# Shaping a minibinder against flavodoxin

A tryptophan on a loop of bacterial flavodoxin is the landmark of this site, with several side chains of a 92-residue helical minibinder gathered around its broad ring.

Target sequence: MAKSLVAYFSATGTTKRLAERLAKVAGADLFQIEPQQPYTSADLNWSDGSSRTTQEKNDPSTRPAITGSPDTAPYDVVYIGFPIWWYTAPNVVHTFLEACNLAGKTVVPFATSDGSSMGRTAQSLAASAQGAKVEQGAVLNGASDARLARFVGRFQ

Starting binder: MTDEEIRRQYEALRRLVIRLTREAYERFEEEVDALAGDDSLDDLDALLARQQEEVRELFAGNPGAYKFLKQMQHGHELSDPEVQAEVLRRVQ

A model of the two together, with the target as the first chain:
């Protein structure tokens, strides 16, 4: 039986609630990715060209600092959860992946979005998850427990 | 318009767009799930192109809602009425 971790970043709580449900269904440990500088409402304003998230989108090499990362050695499968920002994962998710030793592990993205699919997000995340098998993942907000169980069953 | 009226109009449009796209996005995610174990980027690119066309056609009679969808795809939840009003103006 694969031991698994659900790690997630959530700016507004929507992804957090999904991640908690997924962890329960998967029997997984749970880890919150916490930016050292939390995102404020002003930071999240994509209509402002100088907002923090717009600046992060315009320079995808930025790595917002996080407060810590877990020991990943016990886990075979790492689910990585986030809201879709600008058609992909927020840069802080890349910070987390690069801070972890993921070699030999399966990394499974899952996301929340009102208006996007996963697109090419898994391909983008793979660059930060060296040595891992990064799965395509899915957008799962609003998913039933049955859908979450089917999703998890593919990887455990 | 009052802040409350702006918020109400913004949420109504947001809910409409979600309702119009829900089935198409659910089908797309199921099709991506069916690619499990297939590393072909060409298959994913084909699914993405088909999804984009399906979504465009869902909004063929409602260009304002389509513009709002394109704004929503930035992914940030917006709660400030001044920002919401600006988004509403952009999609008119």
């Amino acid at each position: 039986m694969a031991k698994s971790l659900v790690a997630y970043f959530s700016a507004t709580g929507t992804t957090k609630r999904l991640a908690e449900r997924l962890a329960k269904v998967a029997g997984a440990d749970l880890f919150q990715i916490e930016p050292q500088q939390p995102y404020t409402s002003a930071d999240l304003n994509w209509s402002d060209g100088s907002s923090r998230t717009t600046q992060e989108k315009n320079d995808p090499s930025t790595r917002p600092a996080i407060t810590g990362s877990p020991d990943t050695a016990p886990y075979d499968v790492v689910y990585i959860g986030f809201p879709i920002w600008w058609y992909t994962a927020p840069n802080v998710v890349h910070t987390f992946l690069e801070a972890c030793n993921l070699a030999g592990k399966t990394v499974v993205p899952f996301a929340t979005s009102d208006g996007s699919s996963m697109g090419r997000t898994a391909q983008s995340l793979a660059a930060s998850a060296q040595g891992a098998k990064v799965e395509q993942g899915a957008v799962l907000n609003g998913a039933s427990d049955a859908r979450l169980a089917r999703f998890v069953g593919r990887f455990q | 318009m009052t802040d409350e009226e702006i918020r109400r109009q913004y949420e109504a449009l947001r809910r409409l767009v979600i309702r119009l796209t829900r089935e198409a996005y659910e089908r797309f995610e199921e099709e991506v799930d069916a690619l499990a174990g297939d590393d072909s980027l060409d298959d994913l690119d084909a699914l993405l192109a088909r999804q984009q066309e399906e979504v465009r056609e869902l909004f063929a009679g409602n260009p304002g809602a389509y513009k709002f969808l394109k704004q929503m795809q930035h992914g940030h939840e917006l709660s400030d009425p001044e920002v919401q009003a600006e988004v509403l103006r952009r999609v008119q």

Every structure here is modelled, and every effect on binding comes from a computed interface score rather than a measurement.

That tryptophan, target W46, meets the binder's third and fourth helices and the loop between them. The first two helices lie along the target stretch from D114 to Q123, and the first also reaches target R154. Substitutions are always in the binder, and each mutant is built on and compared with the current lead, initially the starting design.

## D to Q at position 33, Q to V at position 71, H to P at position 76

This mutant outperforms the start in silico and becomes the current lead. On helix 1, Q33 trades a salt bridge with target R154 for a hydrogen bond, while V71 on helix 3 keeps contact with target W46. In the loop, P76 gives up histidine's hydrogen bonds to target T53 and W85, but adds packing against W86 and a backbone hydrogen bond to W46. A rigid, nonpolar ring plausibly suits this aromatic cluster, though the three substitutions share the credit.

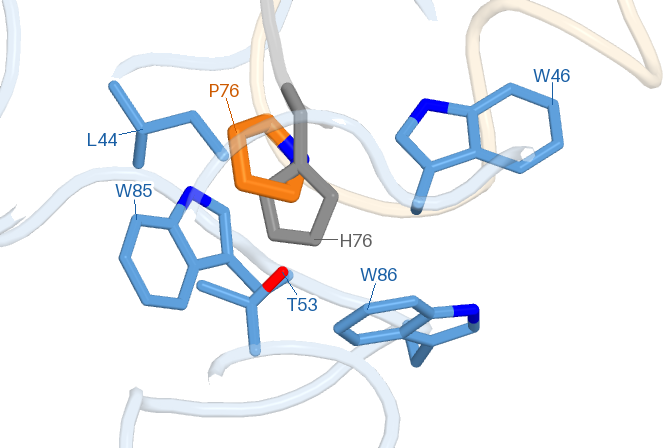
H to P at position 76, with the old side chain gray, the new one orange, and target L44, W46, T53, W85 and W86 blue. Here and below, any dashes link polar atoms that lie close in one sampled model; only those that persist from model to model count as bonds in the text.

## Q to E at position 33, Q to L at position 51, P to H at position 76

The result is far inferior by the score. No reliable bound arrangement emerges, so the new contacts are unknown. Leucine cannot reproduce the hydrogen bond from Q51, on helix 2, to target S117, which is one possible cause.

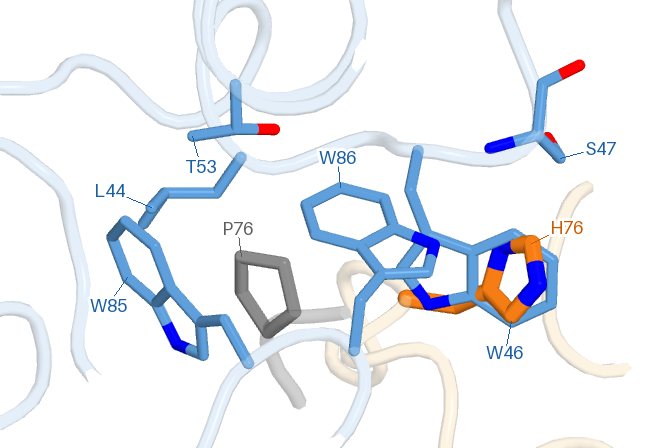
P to H at position 76, laid onto the current lead's pose beside target W46, T53, W85 and W86.

## Q to N at position 33, H to Y at position 74, G to S at position 75

In silico, this combination underperforms. N33 still hydrogen-bonds to target R154. Y74 keeps its backbone bond with target W86 but shifts its packing from W46 to Y87. S75 now rests against target W46, while binder P76 loses its hold on that residue, suggesting that the larger side chains disturb the loop's fit.

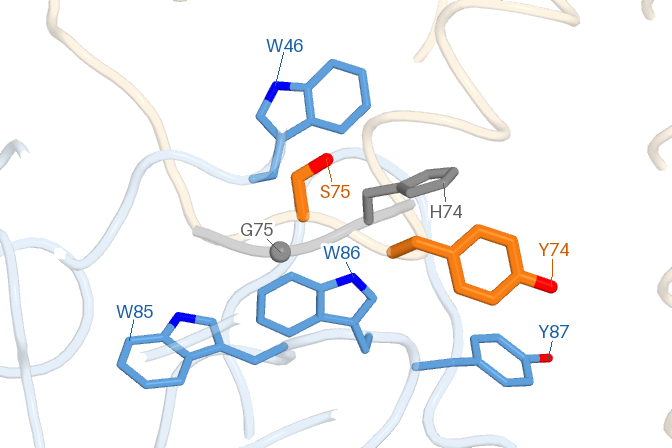
H to Y at position 74 and G to S at position 75, with target W46, W85, W86 and Y87.

## E to F at position 29

This single substitution underperforms severely in silico. In the current lead, E29 on helix 1 touches target A138 and hydrogen-bonds to the backbone of target M118. The mutant cannot be placed confidently, perhaps because a bulky ring is a poor replacement for a flexible polar group here.

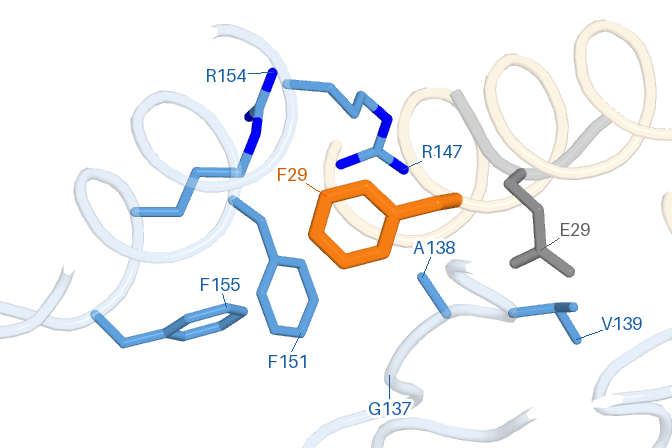
E to F at position 29, near target A138, V139, R147 and F151.

## M to N at position 72

The score is essentially unchanged, and the current lead stays. M72 on helix 3 lies against target D114, which the shorter asparagine only grazes. Binder Q73 also lets go of target G115, while binder E29 exchanges its bond to target M118 for a salt bridge with R147, possibly compensating.

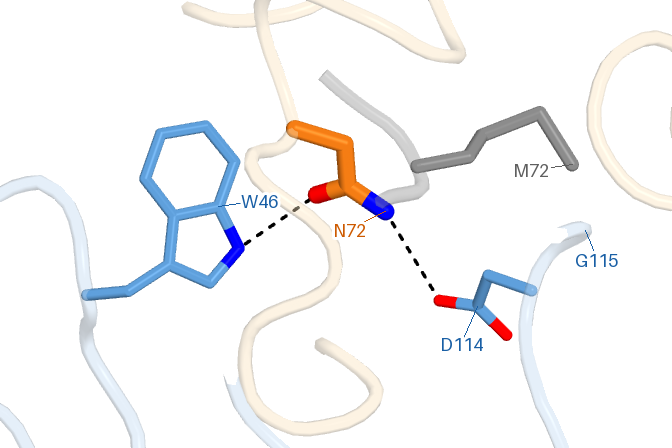
M to N at position 72, with target W46, D114 and G115.

## Q to D at position 33, P to H at position 76, L to V at position 78

This mutant roughly ties in silico and is not kept. D33 regains the salt bridge with target R154 but sits near the negative target E135. H76 hydrogen-bonds to target T53, and V78 loses leucine's contact with target W46. Histidine is tolerable at position 76 here, so it is unlikely to explain the earlier collapse alone.

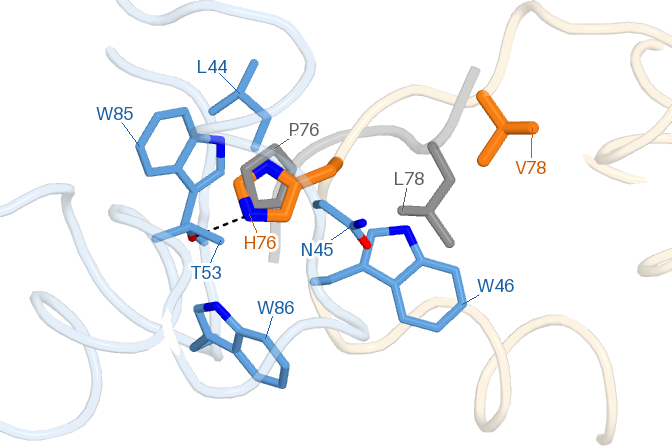
P to H at position 76 and L to V at position 78, with target W46, T53 and W85.

## P to M at position 76, E to N at position 77, L to M at position 78

By the score, the rewritten loop is inferior. M76 touches the same residues as proline but lacks the backbone bond to target W46. N77 loses the hydrogen bond to target T12, and M78 scarcely reaches target W46. These losses apparently outweigh removing a negative charge near target D114.

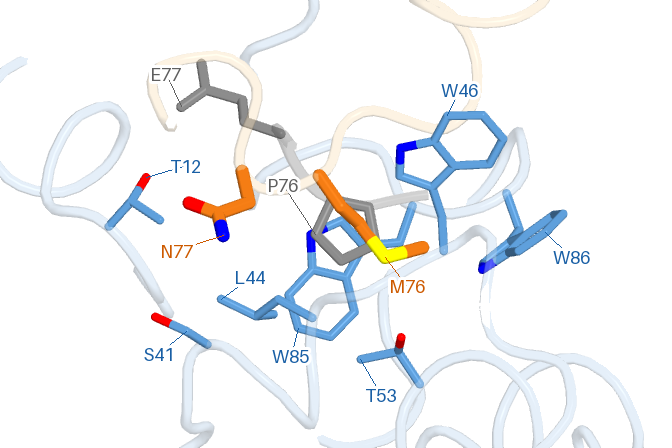
P to M at position 76 and E to N at position 77, with target T12, W46, W85 and W86.

## L to Y at position 41, L to Q at position 48, L to Y at position 78

Together these underperform by a wide margin in silico. Both tyrosines add contacts: Y41 with target R120 and Q123, and Y78 through hydrogen bonds to target W46. However, Q48 on helix 2 loses leucine's packing against target R120, and binder P76 loses its backbone bond to target W46. New contacts need not repay those displaced.

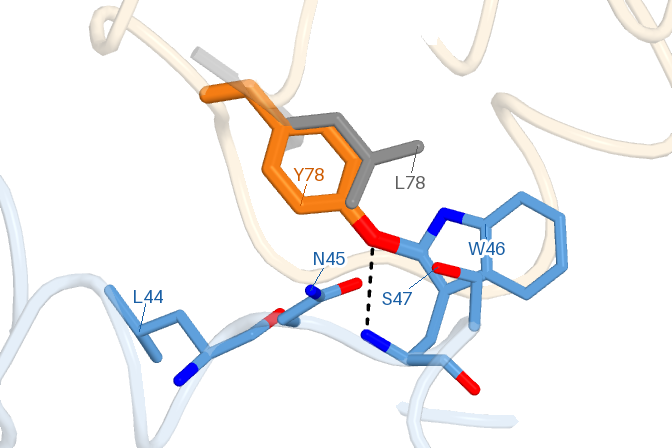
L to Y at position 78, beside target L44, N45, W46 and S47.

## L to Q at position 44

The mutant is inferior by the score. Binder L44 on helix 2 only brushes target Q123, and glutamine only brushes target Q136. Yet binder L48 loses target R120, and binder Q73 loses its bond to target G115. The leucine may help position its neighbours.

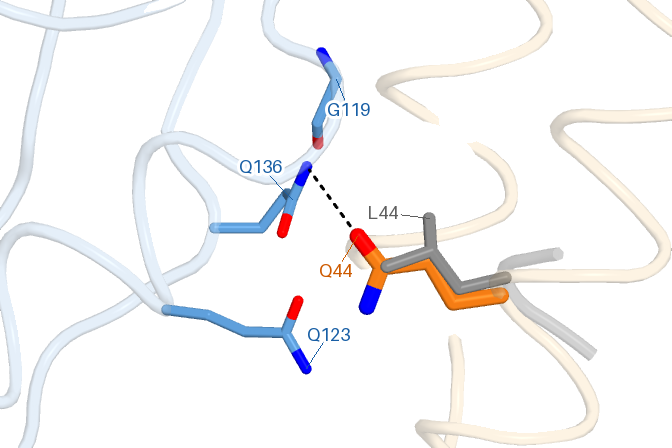
L to Q at binder position 44, with target G119, Q123 and Q136.

## Y to F at position 25, E to M at position 29, L to Q at position 44

This set is far inferior by the score, and yields no trustworthy complex. Phenylalanine lacks the hydroxyl that lets Y25 on helix 1 bond to the backbone of target G115, and methionine lacks E29's carboxylate. Either loss could add to the cost already seen for Q44.

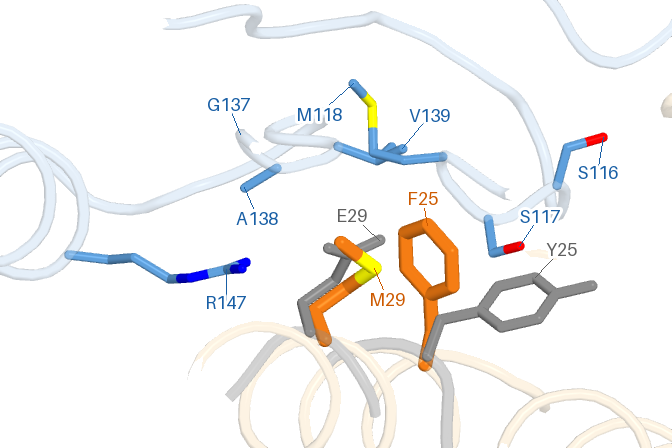
E to M at position 29 and Y to F at position 25, with target S116, M118, A138 and R147.

## L to I at position 69

In silico performance holds level, so the current lead is retained. Isoleucine on helix 3 loses leucine's contact with target G115, but binder H74 picks up target G115 and Y87, which may offset the loss.

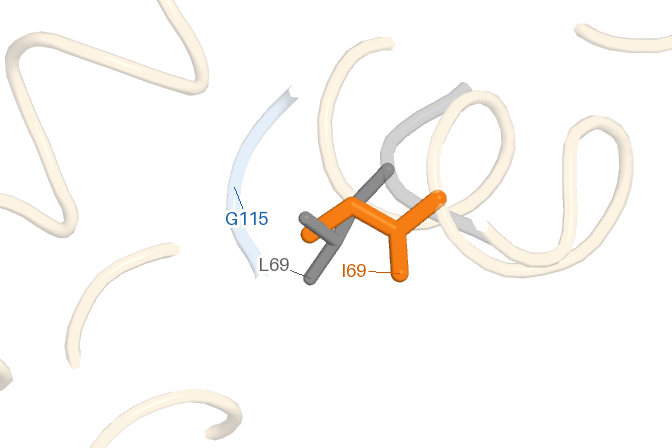
L to I at position 69, beside target G115.

## R to E at position 14, M to S at position 72, Q to A at position 73

The mutant underperforms drastically in silico, with no dependable placement on the target. R14 on helix 1 forms a salt bridge with target D114 in the current lead, so reversing its charge probably brings repulsion. The smaller S72 and A73 also remove groups that contact target D114, Y87 and G115, leaving the blame unresolved.

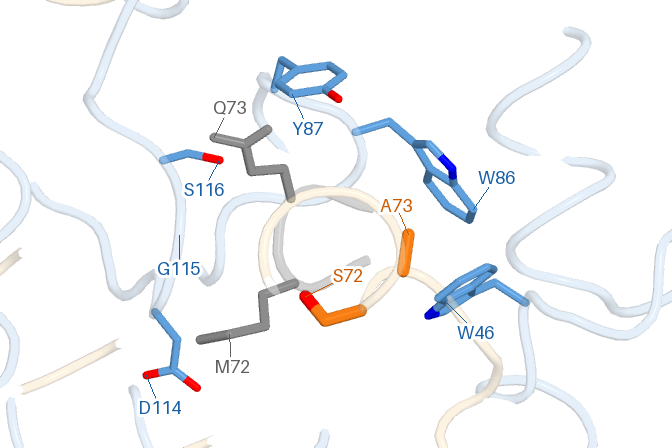
Q to A at position 73 and M to S at position 72, laid onto the current lead's pose near target Y87, D114 and G115.

## H to S at position 74

Serine is superior by the score, and this mutant becomes the current lead. Like histidine, it touches target W46 and W86 and bonds backbone to backbone with W86. A small side chain may ease the loop's fit, but the contacts do not explain the gain. Binder E29 loses its bond to target M118, so that bond appears dispensable.

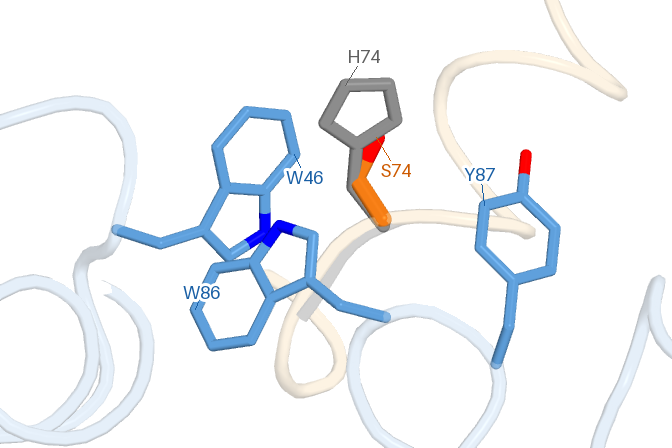
H to S at position 74, with target W46, W86 and Y87.

## A to V at position 36

The score hardly moves, and alanine stays. Neither residue makes lasting contact with the target from this loop.

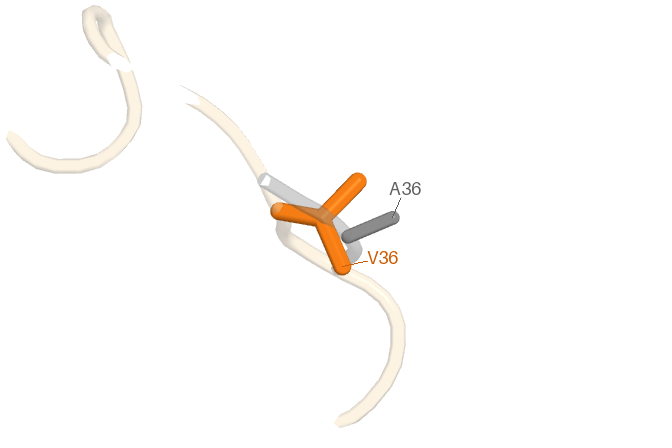
A to V at position 36, with no target residue close enough to draw.

## D to P at position 3, V to A at position 32, M to L at position 72

This mutant outperforms the current lead in silico and replaces it. Position 3 has no stable target contact before or after, A32 still touches target Q136, and L72 still touches target D114. Elsewhere, binder Y25 gains target S117, and binder F28 gains target M118 and G119. The smaller A32 might let helix 1 settle closer, although no mutant isolates it.

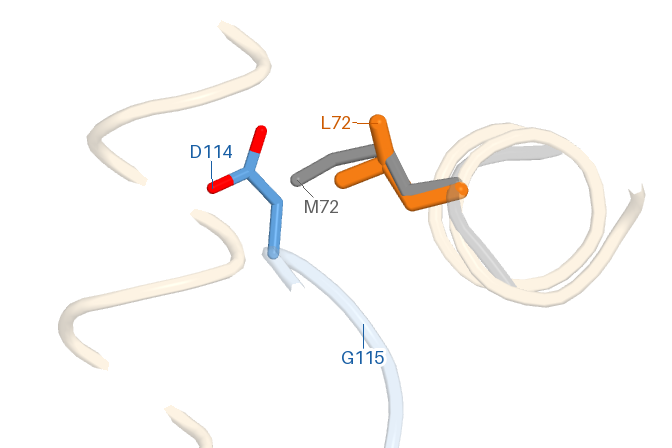
M to L at position 72, beside target D114 and G115.

## Y to S at position 25, A to P at position 32, L to Y at position 69

By the score, this mutant is greatly inferior. S25 loses tyrosine's hydrogen bond and packing along target G115 to S117. P32 loses target Q136 and may distort helix 1. Y69 still touches target G115, but binder Q73 moves its hydrogen bond from there to target S116.

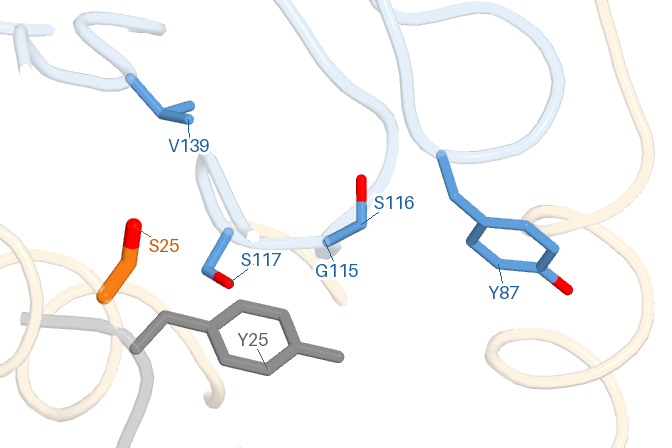
Y to S at position 25, with target Y87, G115, S116, S117 and V139.

## The final design

The best design comes from the mutant at positions 3, 32 and 72. It carries P3, A32, Q33, V71, L72, S74 and P76, is far superior to the start by the score, and has a confidently predicted interface.

Final binder: MTPEEIRRQYEALRRLVIRLTREAYERFEEEAQALAGDDSLDDLDALLARQQEEVRELFAGNPGAYKFLKVLQSGPELSDPEVQAEVLRRVQ

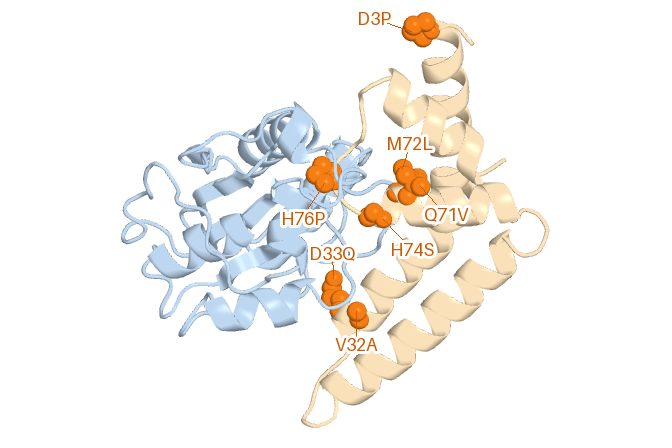
The final complex, with the target pale blue, the binder pale orange, and side chains that differ from the start as orange spheres.

## What this target wants

Around target W46, W85 and W86, the predictions favor a loop of compact residues making backbone hydrogen bonds: serine at binder position 74 and proline at 76, though histidine can serve at 76. Binder V71 and L78 add nonpolar contact with target W46, and binder E77 bonds to target T12 and T14.

Along target D114 to R120, the favored designs pair charges, binder R14 with target D114 and binder D45 with target R120. Binder Y25 and Q73 hydrogen-bond to the target backbone, and binder Q51 to target S117. Packing comes from binder F28, L44, L48 and L72. Nearby, binder E29 offers a carboxylate to target R147 and the backbone of V139.

The predictions argue against phenylalanine at binder position 29 and glutamine at 44. Less certainly, because the substitutions come in groups, they disfavor reversing the charge at 14, removing the tyrosine at 25, putting proline at 32, making 48 polar, stripping the polar groups at 51 or 73, or enlarging 74 and 75.